Mutating a minibinder against a bacterial SnoaL-like protein

A tryptophan on one of the target's strands is the most distinctive residue of this site, which also takes in neighbouring strands, a helix and several loops. The target is a bacterial SnoaL-like domain-containing protein, and the binder is a helical chain of 70 residues. None of these designs has been made or assayed, so structures and binding outcomes alike are predictions.

Target sequence: MTHPLKLTWETYTASWKAATPTEKQTLFAQSLDPQCVYNDPNVAAQGWRELTAYMEAFHQQVPGGHFQTKTFVSHHQQSMATWNMLDGNGQVIGEGTSYGKYNDQGKLVAMTGFFAAA

Starting binder: SILLELAIALLVLKNSKNPKDKKKFEYFYDYLKKHYPFFSMVFSHAKKKYTLKEALKILEEFEKKIKKKQ

Predicted complex (target, then binder):
């Protein structure tokens, strides 16, 4: 049985793969608080608009790029996941870990990625 | 993926003892790190795969592309 927070995390993860801003926004509405904060070593993005822009920049670097969750644990409205980054051909080209924090409706309010950076 | 190919090529140059290859490594590493936010993650994932000759050819082709944009 899949934990509700795992479903939210996978819906958010799928938004990185979604081909259009409209498809991403549909998945955001299911998984992200509108004022969510995304952080990784390279960027801080606040809200859906900034996050969409970053995801589009990612796809310019890695056409068809997306993420696949490897491990997921959660407690107290927080999660830790490990993941692979894949290119459009399904080749694993990177990996990392992400922290997630969820509100009382089970939607993500914070997503923080950790991976090798400059 | 072209980003992975570039990362692998740079790993090969990083391991070369030729000073000319080390200067090329620094140039391309700095360029890719600056222009591609995910490059450092991809580079840390890269494993040695190419010969030095193959790595230099990949970087030469990439340099042609970035000079066309300048």
């Amino acid at each position: 049985m899949t934990h509700p927070l795992k479903l939210t995390w996978e819906t958010y993860t799928a938004s990185w793969k979604a081909a259009t801003p409209t498809e991403k926004q549909t998945l955001f509405a299911q998984s992200l608080d509108p004022q969510c904060v995304y952080n990784d070593p390279n960027v801080a993005a606040q809200g859906w608009r900034e996050l969409t822009a970053y995801m589009e920049a990612f796809h310019q670097q890695v056409p068809g790029g997306h993420f696949q969750t490897k491990t997921f644990v959660s407690h107290h409205q927080q999660s830790m996941a490990t993941w692979n980054m894949l290119d459009g051909n399904g080749q694993v080209i990177g990996e990392g870990t992400s922290y997630g924090k969820y509100n009382d409706q089970g939607k993500l309010v914070a997503m923080t990625g950790f991976f090798a950076a400059a | 993926s072209i980003l992975l190919e570039l990362a692998i090529a740079l790993l090969v140059l990083k391991n070369s003892k030729n000073p000319k290859d080390k200067k090329k490594f620094e140039y391309f590493y700095d360029y890719l790190k600056k222009h591609y936010p995910f490059f450092s993650m991809v580079f840390s994932h890269a494993k040695k795969k190419y010969t030095l000759k193959e790595a230099l050819k990949i970087l030469e082709e990439f340099e042609k592309k970035i000079k066309k944009k300048q």

Each round applies mutations to the incumbent, the best design so far. Mutated residues always belong to the binder, and the partners they touch to the target. Because mutations arrive together, explanations are inferences.

Round 1 combines Tyr36Asp, Met41Ala, Val42Gly and His45Leu. Tyr36 rests on Gln61. On the binder's third helix, Met41 lies against Trp83, Met85 and Phe115, Val42 grazes Ile93, and His45 hydrogen-bonds to Glu95 and the Val92 backbone. The variant underperforms severely in silico and has no reliable placement. Alanine probably leaves a hydrophobic hollow unfilled, while glycine may loosen the helix.

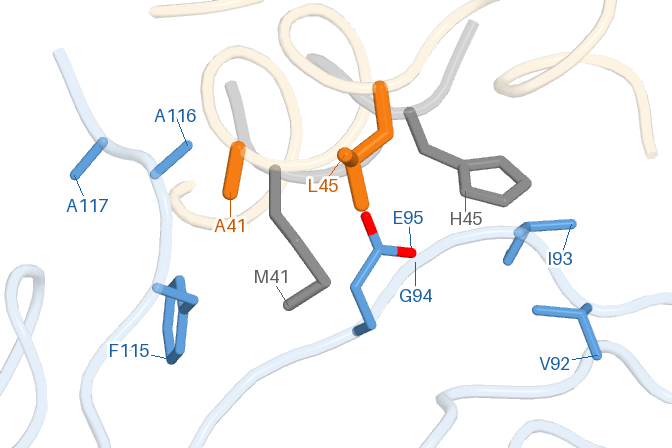
His45Leu and Met41Ala on the incumbent's pose near target Val92 to Glu95 and Phe115, with old side chains gray, new ones orange and target residues blue. The close-ups each come from a single predicted structure, whose polar contacts are dashed; the discussion ignores those that don't recur across predictions.

Round 2 brings Leu4Tyr, Lys33Met, Ser44Trp and His45Ile. Leu4, in the first helix, touches Gln91 and Ile93; Lys33, in the second, meets Ala118; Ser44 skims Ala116; and His45 covers Val92 to Glu95. The set is predicted to be very harmful, leaving the binding mode uncertain. Tryptophan may be too large for the serine's place.

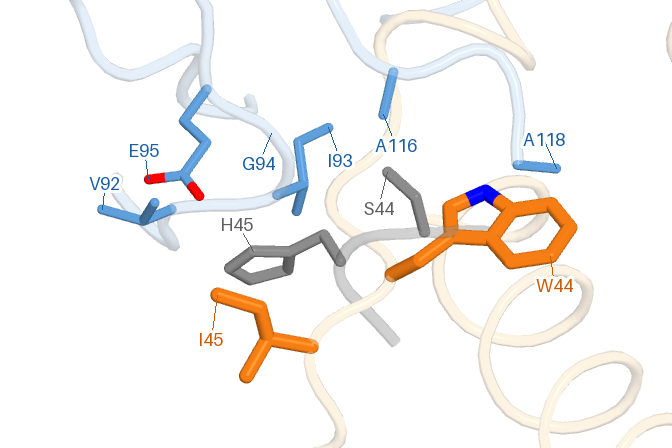
His45Ile and Ser44Trp near target Val92 to Glu95, Ala116 and Ala118.

In round 3, Leu4Tyr and His45Tyr alter the contacts around Ile93, Leu52Glu changes a residue off the interface, and Phe38Asn replaces a ring lodged among Tyr54, Phe58, Met85 and Phe115. This design underperforms badly in silico. No dependable complex emerges, plausibly because a small amide suits those oily neighbours poorly.

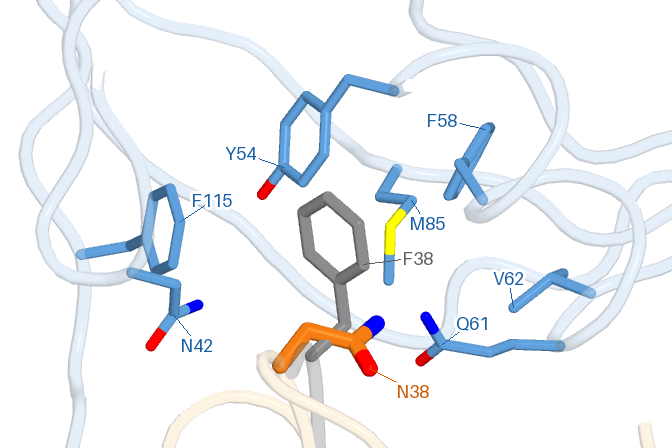
Phe38Asn on the incumbent's pose, among target Tyr54, Phe58, Met85 and Phe115.

Round 4 tries Leu4His, Tyr36Lys, Pro37Lys and Phe38Ile. Leu4 lies on Ile93, while the other residues all touch Gln61, and the backbone of Pro37 hydrogen-bonds to the target's Asn42. The predicted harm is large, and the binder's position is unresolved. Losing proline may relax the loop that leads into the third helix.

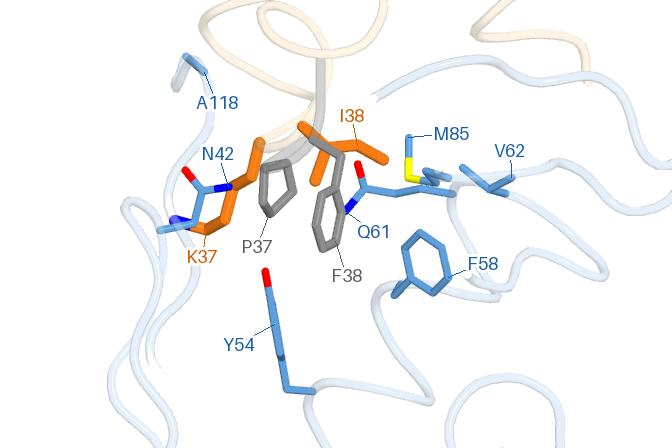
Phe38Ile and Pro37Lys near target Asn42, Phe58 and Gln61.

Round 5 joins Pro37Lys, Met41Gln, Val42Ala and His45Phe, changing the loop contact with Asn42 and the helix face that spans Trp83 to Ile93. It underperforms by a wide margin in silico, without a trustworthy pose. Glutamine has roughly methionine's length, but its polar tip would be costly to bury.

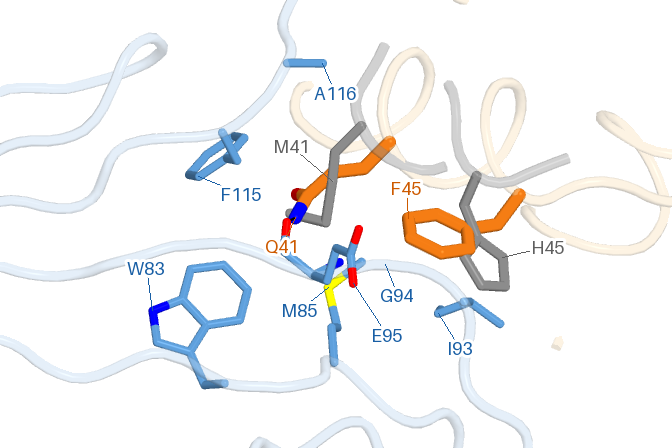
Met41Gln and His45Phe near target Trp83, Met85, Ile93 and Phe115.

Round 6 makes Leu3Val, Lys33Gly, Phe38Gln and Met41Asn. Leu3 brushes Val62, Lys33 touches Ala118, and Phe38 and Met41 share Met85 and Phe115. The combination is predicted to be strongly harmful. It finds no settled placement, probably because amides now face the hydrophobic centre of the site.

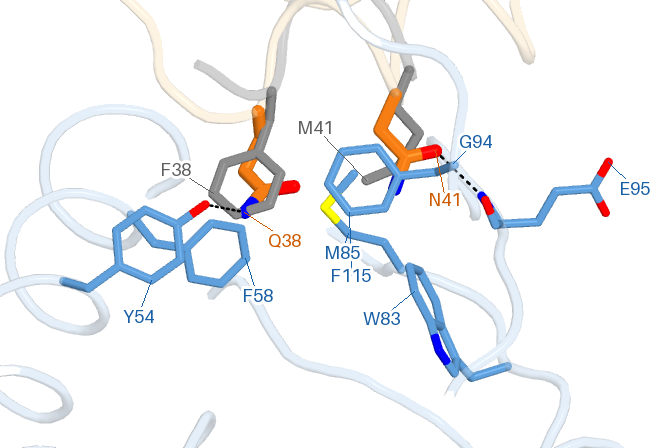
Met41Asn and Phe38Gln near target Phe58, Trp83, Met85 and Phe115.

Round 7 introduces Leu4Phe, Tyr29Phe, His45Phe and Lys47Met. Leu4 and His45 both touch Ile93, with His45 also bonding to Val92 and Glu95, whereas Tyr29 and Lys47 have no regular partner. The variant outperforms the incumbent in silico, and all its mutations are carried forward. Phe4 keeps the leucine's partners, and Phe45 lies along Val92 to Glu95 without the histidine's hydrogen bonds. The binder's Val42 now packs against Ile93, and its Lys48 forms a salt bridge with Glu95. Nonpolar cover for Ile93 may be the benefit. His45Phe also appeared in round 5, so that loss probably owed more to its companions.

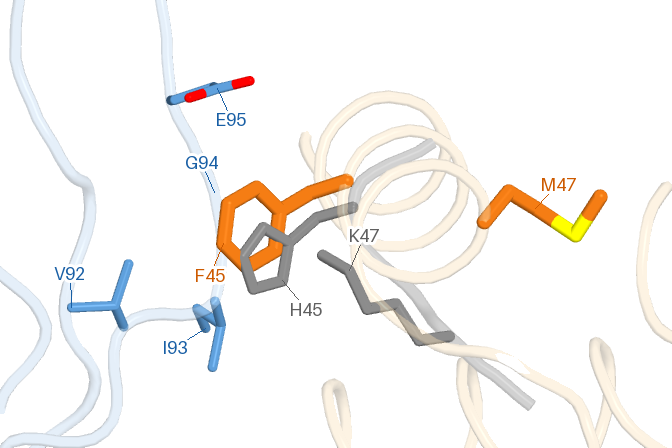
His45Phe and Lys47Met, with target Val92 to Glu95.

Round 8 applies Leu3Lys, Phe38Trp, Ser40Asp and Lys49Arg. Leu3 and Lys49 are peripheral, Phe38 sits against Tyr54 and Phe58, and Ser40 touches Ala117 and bonds to the Ala118 backbone. In silico the design underperforms heavily, with no credible complex. Tryptophan may overfill the hollow, and aspartate may be repelled by backbone carbonyls.

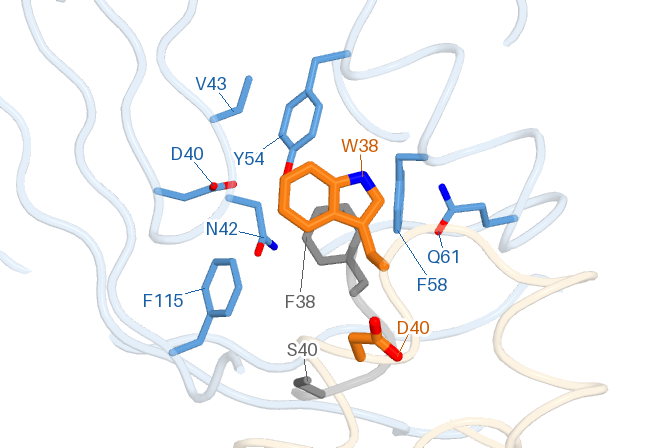
Phe38Trp and Ser40Asp on the incumbent's pose, near target Asn42, Tyr54, Phe58 and Phe115.

Round 9 pairs Phe38Leu, in that same hollow, with Leu52Lys, Ile58Lys and Glu63Leu, at fourth-helix positions that lack steady contacts. Together they are predicted to be helpful, and this becomes the incumbent. Leu38 touches the target's Phe58 and Gln61 but gives up Tyr54, Met85 and Phe115. The new Lys58 hydrogen-bonds to Gln91, and the binder's Ser1 and Lys33 gain bonds to Asp87 and the Ala118 backbone, though Met41 loses its backbone bond to Ala116. Better contacts around the rim may outweigh the shallower packing.

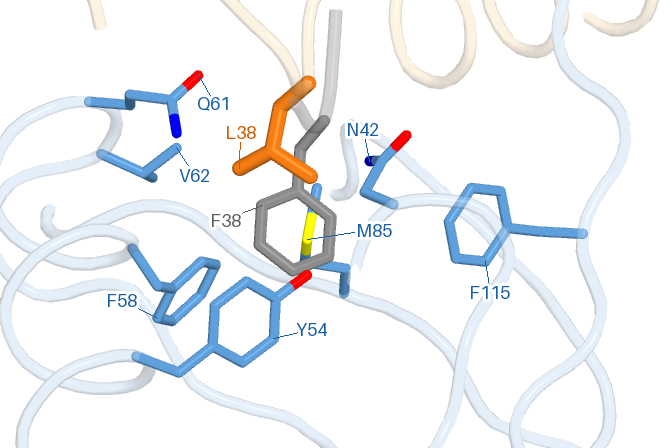
Phe38Leu among target Tyr54, Phe58, Gln61, Met85 and Phe115.

Round 10 tests Leu3Tyr, Phe4Tyr, Leu38Met and Met41Ile. Leu3 and Leu38 adjoin Gln61, Phe4 covers Gln91 and Ile93, and Met41 rests on Trp83, Met85 and Phe115. The result underperforms markedly in silico. Tyr4 and Ile41 keep the old partners and Met38 adds Tyr54, while the binder's Ser1 and Ser40 lose hydrogen bonds. These modest shifts do not readily explain so large a loss.

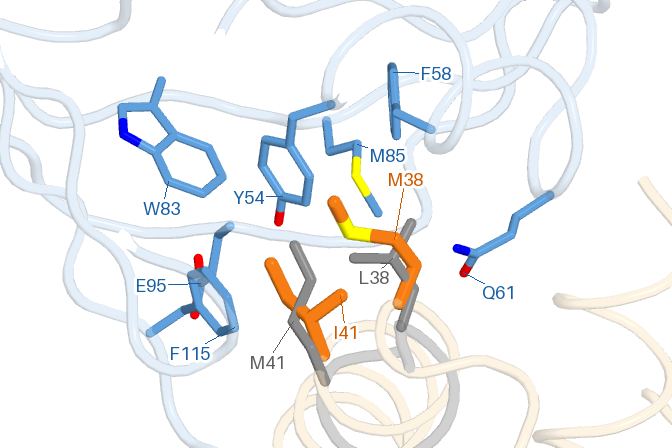
Met41Ile and Leu38Met near target Tyr54, Phe58, Trp83 and Phe115.

Round 11 comprises Phe29Arg, Lys33His, Phe43Lys and Ser44Gln. All the old residues approach Ala118, with Lys33 and Ser44 bonding to its backbone. A large harmful effect is predicted. Arg29 and Lys43 make no lasting contact, His33 only grazes Ala118, and Gln44 keeps just Ala116. The hold on the target's tail appears to have loosened.

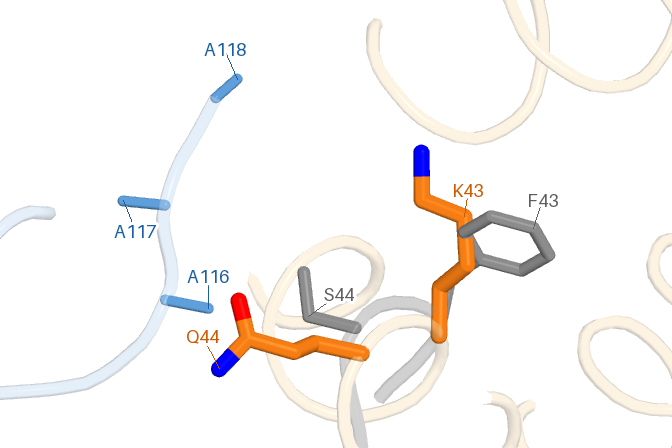
Ser44Gln and Phe43Lys beside target Ala116 to Ala118.

Round 12 carries Phe4Ile, Phe29Pro, Lys33Phe and Leu38Gln. Phe4 touches Ile93, Phe29 and Lys33 meet Ala118, and Leu38 leans on Phe58. The variant underperforms drastically in silico and cannot be placed with confidence. Proline likely disrupts the second helix, and glutamine again puts a polar group in the hollow.

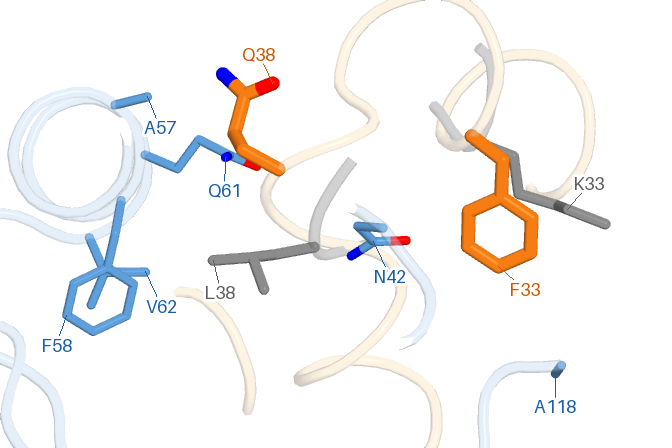
Leu38Gln and Lys33Phe on the incumbent's pose, near target Phe58, Gln61 and Ala118.

Round 13 consists of Leu3Tyr, Phe4Leu, Phe29His and Met41Phe, whose old side chains lie by Val62, Ile93, Ala118 and Trp83 respectively. The changes are predicted to be highly harmful. Phe41 extends to Gly94 and Glu95, and His29 bonds to the Ala118 backbone, but the binder's Tyr50 and Lys58 lose their bonds to Gln91, as does its Ser1 side chain to Asp87. The rigid ring may shift the binder away from that loop.

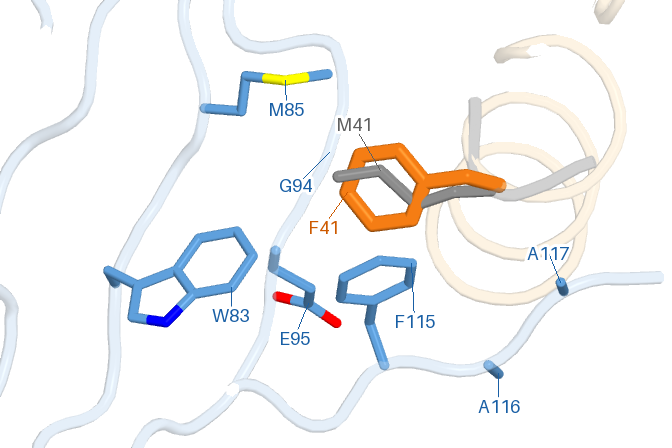
Met41Phe among target Trp83, Met85, Gly94, Glu95 and Phe115.

Round 14 uses Leu3Ile, Phe4Asp, Met41Arg and Phe43Leu. Leu3 and Phe43 only skim the target, while Phe4 covers Ile93 and Met41 contacts Trp83. The design underperforms sharply in silico, with no convincing pose. Charges on these hydrophobic surfaces are the likely cause.

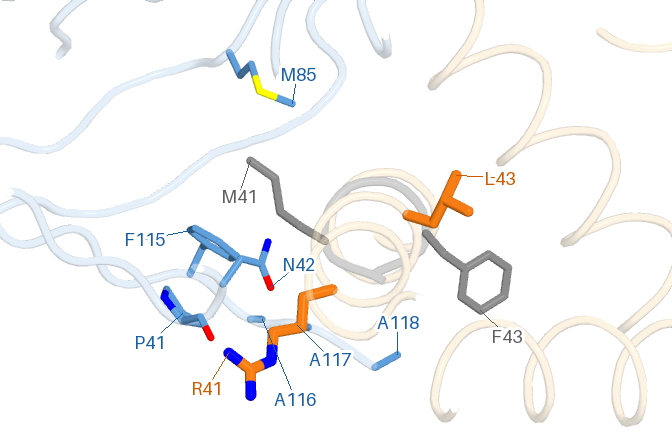
Met41Arg and Phe43Leu on the incumbent's pose, near target Met85 and Phe115 to Ala118.

In round 15 the mutations are Phe29Asp, Pro37Leu, Val42Asp and Phe45Met. Phe29 touches Ala118, Pro37 bonds to the target's Asn42, and Val42 and Phe45 share Ile93. The prediction is again of serious harm, and the binding mode is undetermined. An aspartate would be poorly solvated against Ile93.

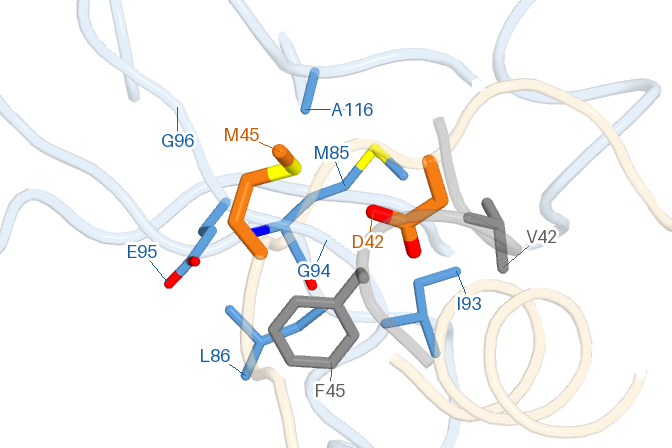
Phe45Met and Val42Asp on the incumbent's pose, near target Met85 and Ile93 to Glu95.

Round 16 groups Ser1His, Leu3Lys, Leu38Met and Ser40Thr. Ser1 bonds to Asp87, Leu3 grazes Val62, Leu38 touches Phe58, and Ser40 lies on Ala117. This variant underperforms greatly in silico. Met38 adds Met85 and Thr40 keeps its backbone bond to Ala118, but His1 leaves Asp87 for Pro63, and the binder's Ile2 moves onto Gln61 and Val62. The displaced amino terminus may be responsible.

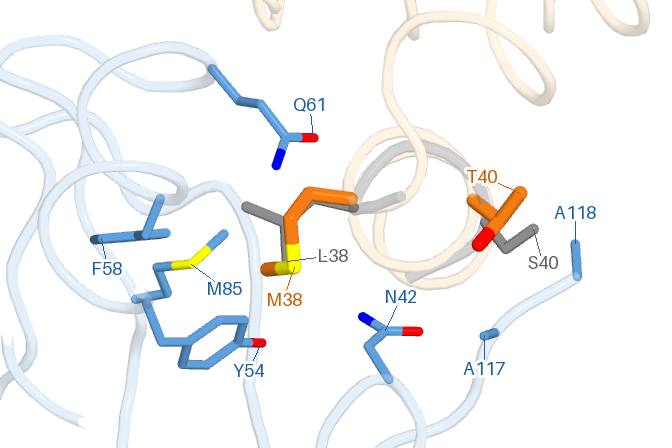
Leu38Met and Ser40Thr near target Phe58, Gln61, Met85 and Ala117.

Round 17 makes Leu38Phe, Ser44Lys, Phe45Lys and Met47Asp. Leu38 meets Phe58, Ser44 lines Ala116 to Ala118, Phe45 covers Val92 to Glu95, and Met47 brushes Ala118. The set is predicted to be very harmful. Phe38 regains Tyr54 and Phe115, and Lys45 forms a salt bridge with Glu95 but leaves Val92, while Lys44 retains only Ala116. The charge pair apparently cannot repay the lost fit along the strand and tail.

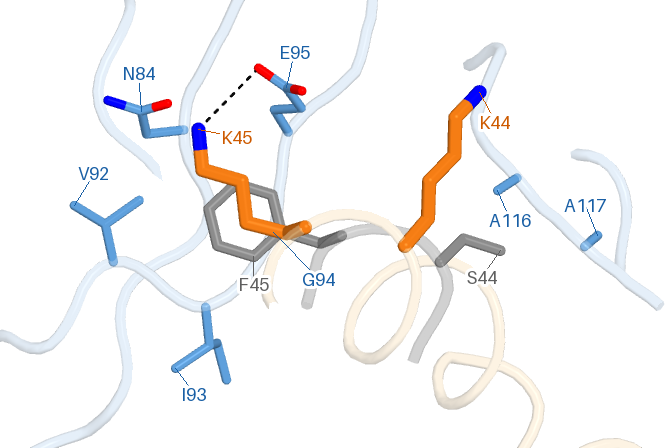
Phe45Lys and Ser44Lys near target Val92 to Glu95, Ala116 and Ala117.

Round 18 combines Phe4Ile with the reversions Leu38Phe, Phe45His and Lys58Ile. Phe4 and Lys58 contact Gln91, Leu38 touches the target's Phe58, and Phe45 covers Ile93. The design underperforms in silico, plainly though less steeply. Phe38 and His45 recover their earlier packing and His45 its hydrogen bonds, but neither Ile4 nor Ile58 reaches Gln91, and bonds to Asp87 and Ala118 lapse. This supports a role for the rim.

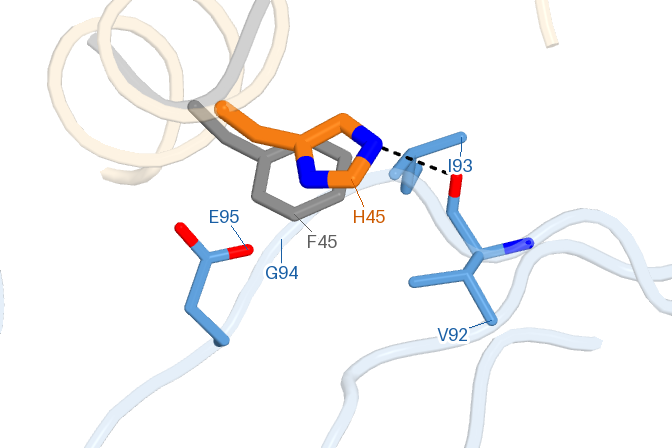
Phe45His against target Val92 to Glu95.

The best design is that of round 9, which carries Leu4Phe, Tyr29Phe, Phe38Leu, His45Phe, Lys47Met, Leu52Lys, Ile58Lys and Glu63Leu. It far outperforms the start in silico, and its interface is predicted with confidence.

Final binder: SILFELAIALLVLKNSKNPKDKKKFEYFFDYLKKHYPLFSMVFSFAMKKYTKKEALKKLEEFLKKIKKKQ

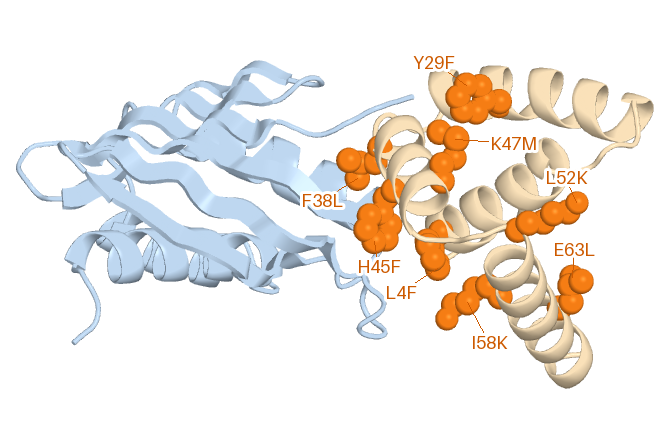
The final complex, with the target pale blue, the binder pale orange and side chains that differ from the start as orange spheres.

The predictions favor a hydrophobic face on the binder's third helix: leucine at 38 against the target's Phe58, methionine at 41 against Trp83, Met85 and Phe115, and valine at 42 and phenylalanine at 45 over Ile93, joined by phenylalanine at 4. Around it they favor the binder's Ser1 at Asp87, Pro37 at Asn42, Lys48 at Glu95, and Tyr50 and Lys58 at Gln91. The target's tail, Ala116 to Ala118, appears to suit small serines at binder positions 40 and 44, supported by Phe29 and Lys33. Although no mutation was tried alone, the predictions argue against replacing Met41, placing polar or charged side chains at 38, 41 or 42, putting bulk at 44, or adding central packing at the expense of hydrogen bonds around the rim.